The binder, a nanobody, covers a surface of bacterial large ribosomal subunit protein uL24 made of strands and adjoining loops, where nonpolar side chains lie among polar and charged ones.

Target sequence: MKIKTGDNVKVLTGKDHGKTGKVTQTLFHEQKQRWFVVVEGLNAMKRHMKPRQRGEKGQVLELSRPVDASNVMVIDPSSKKPTRVGYKKEGSTKKRIAKVSGEYLD

Starting nanobody sequence: EVQLVESGGGLVQPGGSLTLSCAASGSIFNIPLMAWYRQAPGKKRELVAGITSTGLTIYADSVKGRFTISRDNAKNSVYLQMNSLRAEDTAVYYCAVVTFFDGFEFHWGQGTLVTVSS

Here is the predicted structure of the unmutated complex.
């Protein structure tokens, strides 16, 4: 999967279209066989933090739900533009590059 | 099935420190929230601290400045550093997580006892 934790991404579809944020997690959904990402401030849902025991006072938090990785695009930090991700071989490893600028993302 | 394993509880003197740990395992896609709750004898279970998958933290007023929550997403683990412990912190501490798959589900650990006494 081409997106990594720490990347800034732009949302391409849905309610958060055009919004940006930092990827905090990458997740593989085994049943769907698809990659998801968790992005700060995006796809959030308010949730009461209720314990199972009755009568407990709960608190409300915004919990970000995973977004399908195909619905986001990496923002190239050098050009500040959304970019597709390419790869350049360096020895025995591959390094990510921003196709829009040719600069390394790693 | 999600399983939670707590550790780090014990007996400590007032002013002392402890670190609680909890690891979540099993069939897990996503954990939007990890938290610590506590229950003292004769009292209701209360939230101590919580941390979201994006790093947002929340603390009970009674522990602010003394307790620090953190998580390690790679290990599906949550930690509670407890400093400047007081007798009123004596309780069974429970790890809790909220998982997300098609909806949110709450899961609880078995608890670890913390006793603060001279």
């Amino acid at each position: 999967m081409k997106i990594k934790t720490g990347d800034n991404v732009k949302v391409l579809t849905g309610k958060d279209h055009g919004k940006t944020g930092k990827v905090t997690q990458t997740l593989f959904h085994e049943q769907k066989q698809r990659w998801f990402v968790v992005v700060e401030g995006l796809n959030a849902m308010k949730r009461h933090m209720k314990p199972r025991q009755r009568g407990e006072k709960g608190q409300v938090l915004e919990l970000s739900r995973p977004v399908d990785a195909s619905n986001v695009m990496v923002i190239d930090p050098s050009s500040k533009k959304p970019t597709r991700v390419g790869y350049k071989k360096e020895g025995s490893t591959k390094k990510r590059i921003a196709k829009v600028s040719g600069e390394y993302l790693d | 099935e999600v399983q939670l394993v707590e550790s780090g509880g014990g007996l400590v003197q007032p002013g002392g420190s402890l670190t609680l740990s909890c690891a979540a395992s099993g069939s897990i896609f996503n954990i939007p929230l990890m938290a610590w709750y506590r229950q003292a004898p004769g009292k209701k279970r209360e939230l101590v601290a919580g941390i979201t998958s994006t790093g947002l933290t929340i603390y009970a007023d009674s522990v602010k400045g003394r307790f620090t929550i953190s998580r390690d997403n790679a290990k599906n683990s949550v930690y509670l550093q407890m400093n400047s412990l007081r007798a009123e912190d004596t309780a069974v501490y429970y790890c809790a997580v909220v998982t997300f798959f098609d909806g949110f589900e709450f899961h609880w650990g078995q608890g670890t006892l913390v006793t603060v006494s001279s």

All structures and outcomes here are computed predictions, and none has been tested experimentally. Numbering is sequential along each chain, not by an antibody scheme. Each nanobody mutant is made from and compared with the reference, the best design so far.

The first mutant changes N to Y at position 30 in CDR1, where asparagine touches target L27 and P66. The result is a predicted gain, and this becomes the reference. Tyrosine also reaches target Q25, V38 and S64 and hydrogen bonds to the S64 backbone, suggesting that it suits this partly nonpolar patch better than asparagine does.

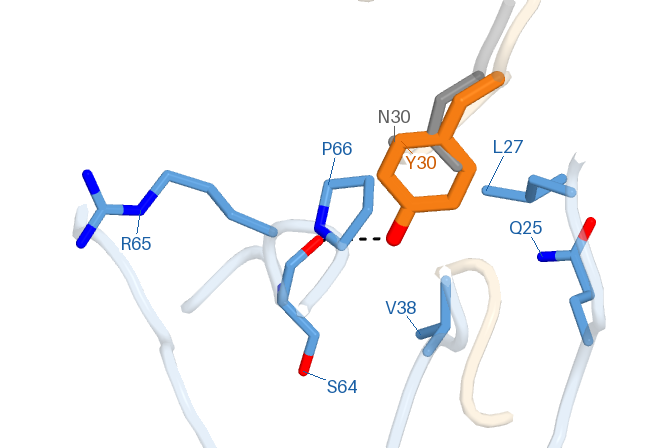
N to Y at position 30, with the old side chain gray, the new orange, and target residues including L27, V38 and S64 blue. Here and below, any dashes link polar atoms that lie close in one sampled model; the text follows the consensus of the predictions, so the two can differ.

Next come F to Y at position 29, Y to F at position 30 and L to F at position 33. In the reference, F29 lies against target L27, F28, H29, F36 and P66, Y30 bonds to target S64, and L33 meets target M49, L61 and L63. The prediction is essentially unchanged, so the reference stays. All three positions shed contacts, which leaves the tolerance unexplained.

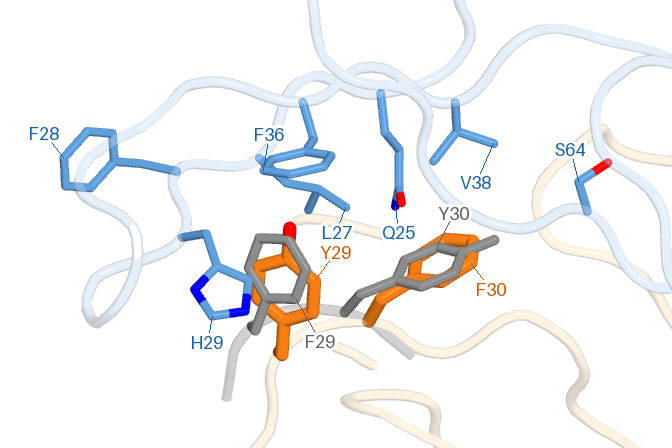
Y to F at position 30 and F to Y at position 29, near target L27, H29 and V38.

The third mutant combines L to K at position 56 in CDR2 with F to Y at position 100 and F to T at position 106 in CDR3. L56 has no stable partner, while F100 touches target P66 and F106 target K50. A predicted gain carries all three forward. K56 grazes target L61, Y100 rests on target R65 and P66, and T106 hydrogen bonds to target R47. The binder's Y59 backbone also bonds to target Q59. Better polar pairing may help, but no mutation can be credited alone.

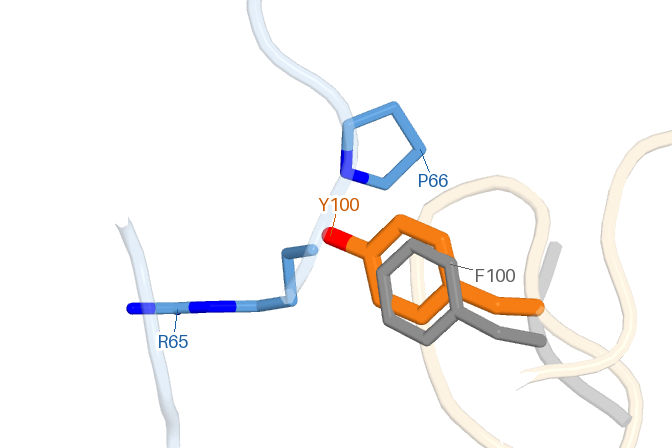
F to Y at position 100, beside target R65 and P66.

L to A at position 33 is paired with F to N at position 101. The leucine contacts target M49, L61 and L63, and the phenylalanine only brushes target H29. Neither gain nor loss is predicted, and the pair is dropped. A33 keeps only target L63, while N101 hydrogen bonds to target H29. The effects may cancel, or both may be small.

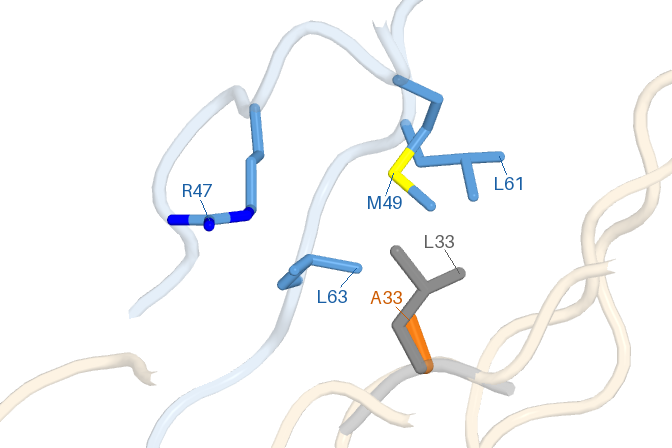
L to A at position 33, near target M49, L61 and L63.

The fifth mutant carries Y to V at position 30, S to E at position 53 and K to T at position 56. Y30 spans the patch around target V38, S53 skims target T24, Q25 and V38, and K56 skims target L61. A predicted loss follows. E53 hydrogen bonds to target T24 and T56 remains marginal, but V30 retains only target L27 and P66. A poor fit of valine or the changes in charge could be responsible.

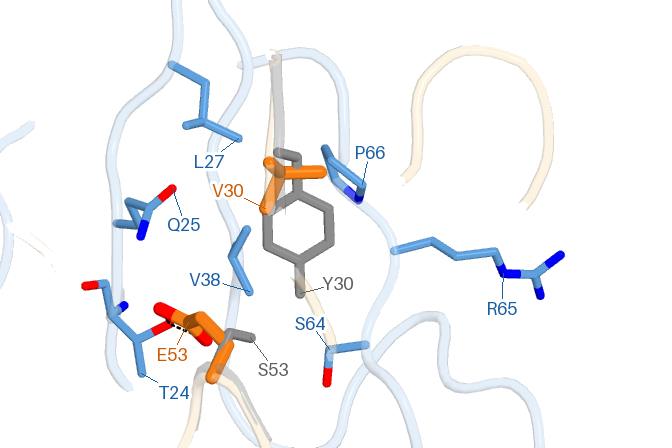
Y to V at position 30 and S to E at position 53, near target T24, L27 and P66.

Y to N at position 30 then joins P to M at position 32 and D to Y at position 102. Y30 bonds to target S64, P32 touches target L63, and D102 has no lasting contact. The predicted loss is large. N30 keeps just target L27 and P66, M32 adds target R65, and Y102 scarcely reaches target Q31. Undoing the earlier gain at position 30 probably contributes.

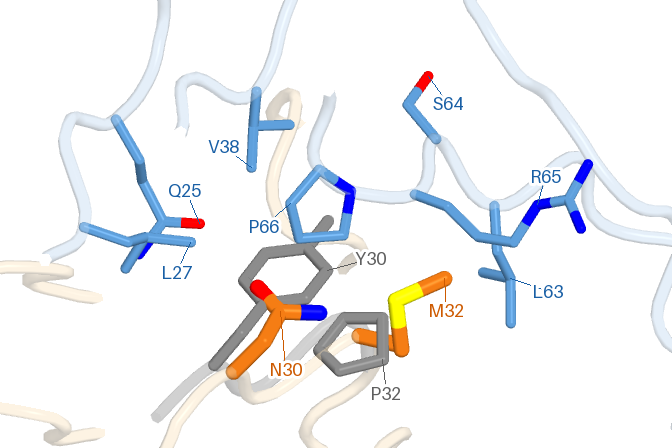
Y to N at position 30 and P to M at position 32, near target L27, L63 and R65.

Y to W at position 100 replaces a ring lying against target R65 and P66. The prediction holds level, and tyrosine stays. Tryptophan meets the same residues, so its extra bulk appears to add nothing.

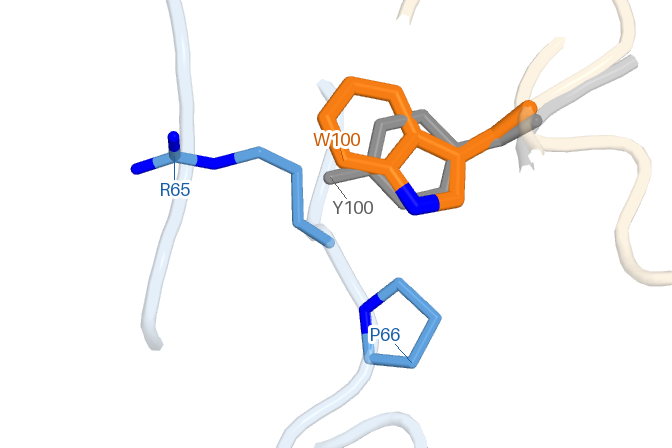
Y to W at position 100, beside target R65 and P66.

The eighth mutant combines T to H at position 54 with F to N at position 101. T54, in CDR2, touches target T24 and E40, and F101 brushes target H29. Together they give a predicted gain and form the new reference. H54 keeps both neighbours and hydrogen bonds to target T24 and S64, while N101 bonds to target H29. Histidine can both donate and accept hydrogen bonds, which plausibly suits this polar patch, although neither mutation is tested alone.

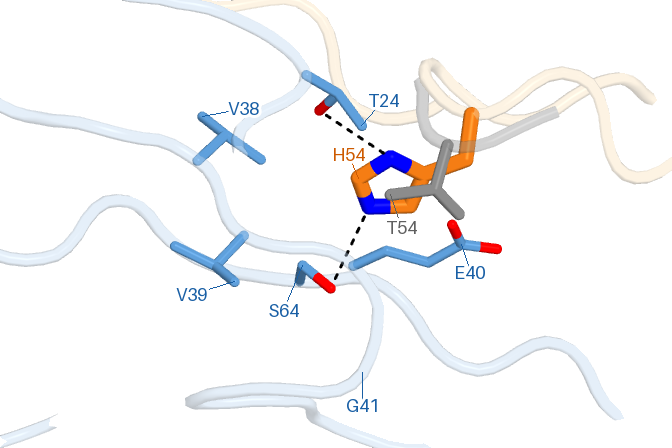
T to H at position 54, near target T24, E40 and S64.

I to E at position 58 alters a CDR2 residue set against target M49, Q59 and L61. This brings a predicted loss. Glutamate retains only L61, and its charge is probably ill suited to these largely nonpolar neighbours. A new salt bridge between binder E46 and target R52 does not compensate.

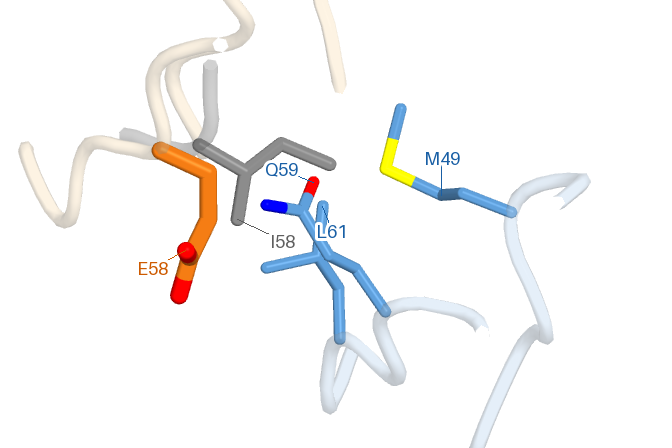
I to E at position 58, beside target M49, Q59 and L61.

Y to H at position 30 exchanges the ring that covers target Q25, L27, V38 and P66. With no appreciable predicted change, the reference stands. Histidine gives up Q25 but preserves the other contacts and the bond to the target S64 backbone, so it appears to be a close substitute.

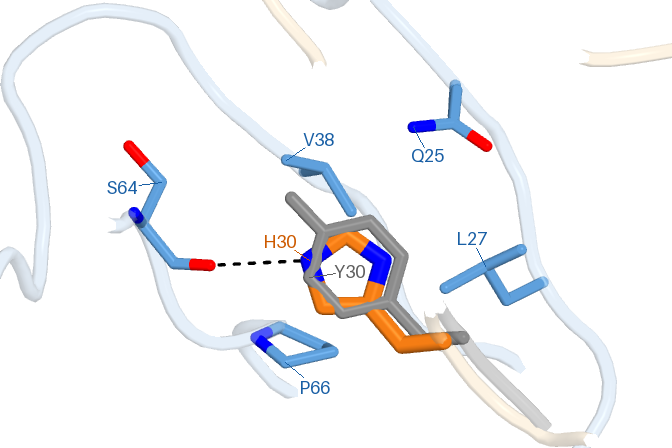
Y to H at position 30, near target L27, V38 and S64.

Another mutant has Y to T at position 30, H to N at position 54 and Y to Q at position 100. Y30 and H54 both bond to target S64, H54 also to target T24, and Y100 contacts target R65 and P66. A large predicted loss results. T30 keeps only target P66, Q100 only target R65, and N54 has no stable contact. Binder N101 and D102 also let go of target H29 and K32. Weakening all three CDRs at once is the likely cause.

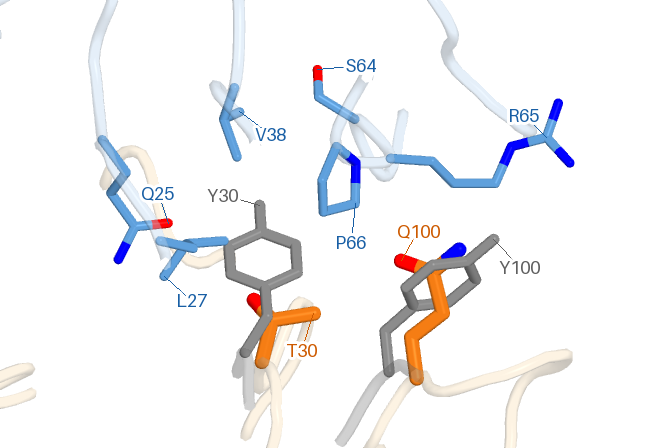
Y to T at position 30 and Y to Q at position 100, near target S64, R65 and P66.

Y to S at position 30 removes the ring from target Q25, L27, V38 and P66. The predicted outcome is about the same, and tyrosine is retained. Serine touches only P66 and lacks the bond to target S64, so the contacts do not explain this result. A ring is apparently not essential here.

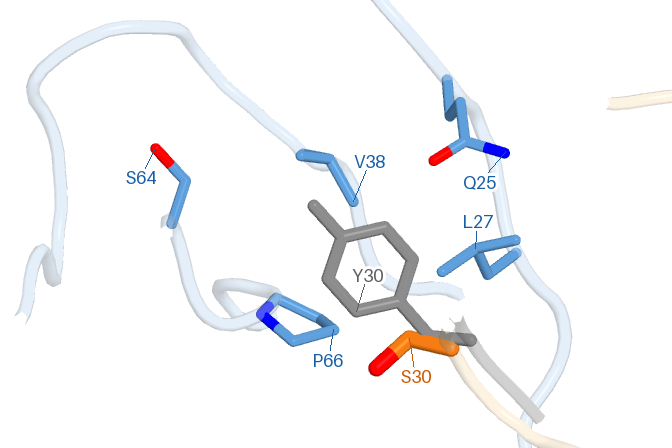
Y to S at position 30, near target L27, S64 and P66.

F to S at position 29 comes with L to K at position 33 and S to K at position 53. F29 occupies the patch around target F28 and F36, L33 meets target M49 and L63, and S53 grazes target Q25. The predicted loss is large, and the nanobody can no longer be placed reliably on the target. Lost nonpolar packing and added positive charge near a basic surface are both plausible causes.

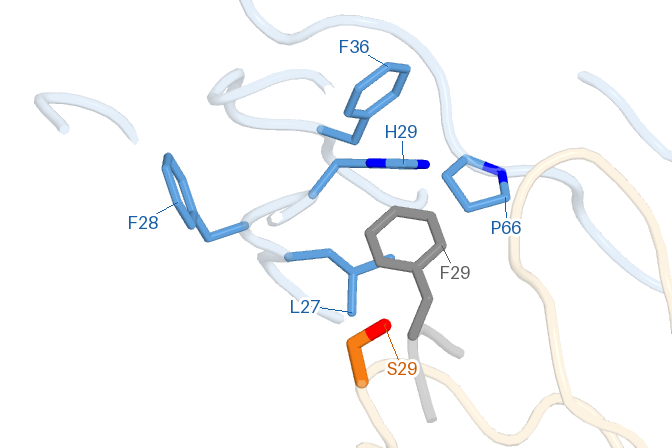
F to S at position 29, with target L27, F28, H29, F36 and P66.

The next mutant pairs Y to N at position 30 with L to I at position 33, replacing residues that contact the target's V38 patch and its M49 and L63, respectively. It shows a large predicted loss. N30 holds only target L27 and P66, while I33 trades target M49 for R47 and L61. Asparagine again seems unfavorable, though isoleucine's different branching may also matter.

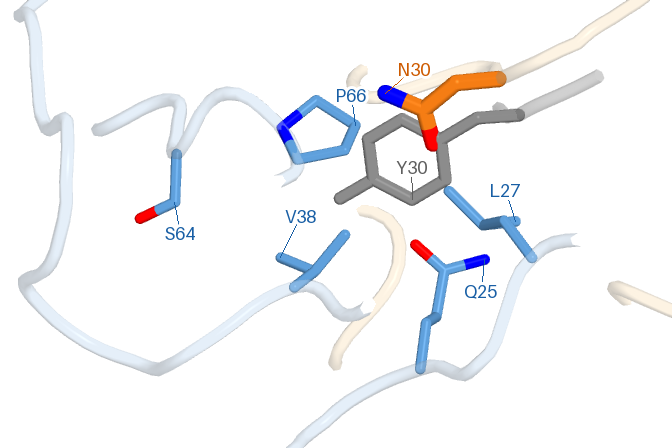
Y to N at position 30, near target L27, V38 and P66.

F to I at position 29 changes only the ring lying against target L27, F28, H29, F36 and P66. The outcome is a predicted loss. Isoleucine makes just a glancing contact with L27, suggesting that this patch needs the reach and flat face of an aromatic ring.

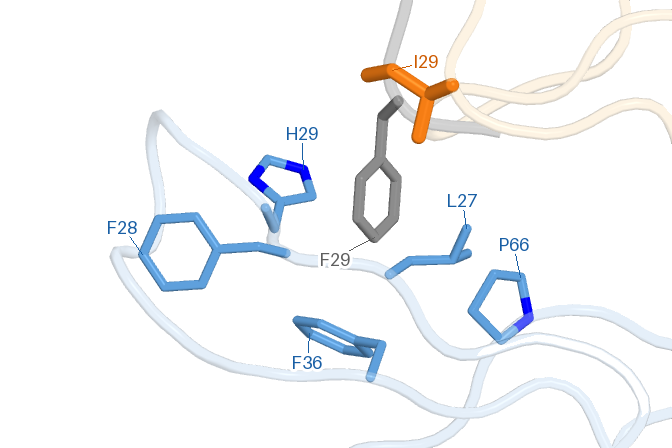
F to I at position 29, near target L27, F28 and F36.

L to G at position 33 accompanies I to E at position 58. Both old residues touch target M49, with L33 also meeting target L63 and I58 target Q59 and L61. A loss is predicted. G33 hardly reaches target L63, and E58 keeps only target L61. Glutamate gives a loss by itself, so glycine's share is unclear.

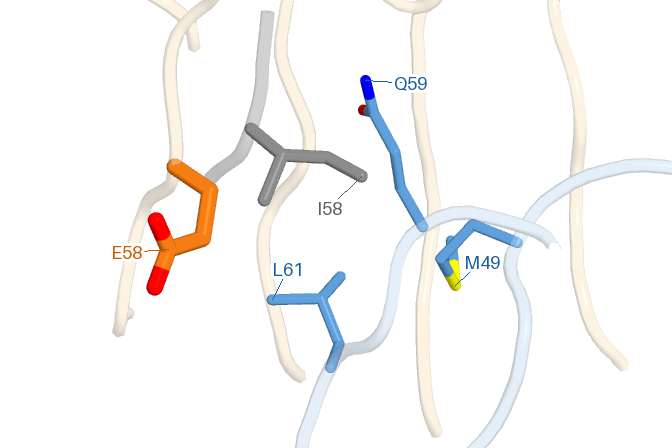
I to E at position 58, with target M49, Q59 and L61.

The best design is the eighth mutant, a large predicted gain over the start. It differs from the start in carrying Y30, H54, K56, Y100, N101 and T106.

Final sequence: EVQLVESGGGLVQPGGSLTLSCAASGSIFYIPLMAWYRQAPGKKRELVAGITSHGKTIYADSVKGRFTISRDNAKNSVYLQMNSLRAEDTAVYYCAVVTYNDGFETHWGQGTLVTVSS

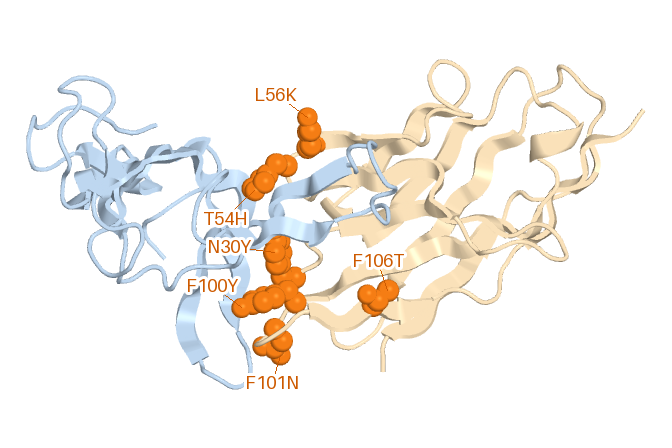
The final complex, with the target pale blue, the binder pale orange and side chains that differ from the start as orange spheres.

The predictions favor a binder with an aromatic ring at position 29, against the target's L27, F28 and F36, and a nonpolar side chain at position 58, against target M49 and L61. At position 30 they prefer tyrosine to asparagine, although histidine and serine do about as well as tyrosine. Tyrosine or tryptophan at position 100 suits target R65 and P66.

Around this packing they favor hydrogen bonding partners: H54 for target T24 and S64, N101 for target H29 and T106 for target R47, each supported only in combination with other mutations. The clearest things to avoid are isoleucine at position 29, asparagine at position 30 and glutamate at position 58, along with stripping contacts from several CDRs at once.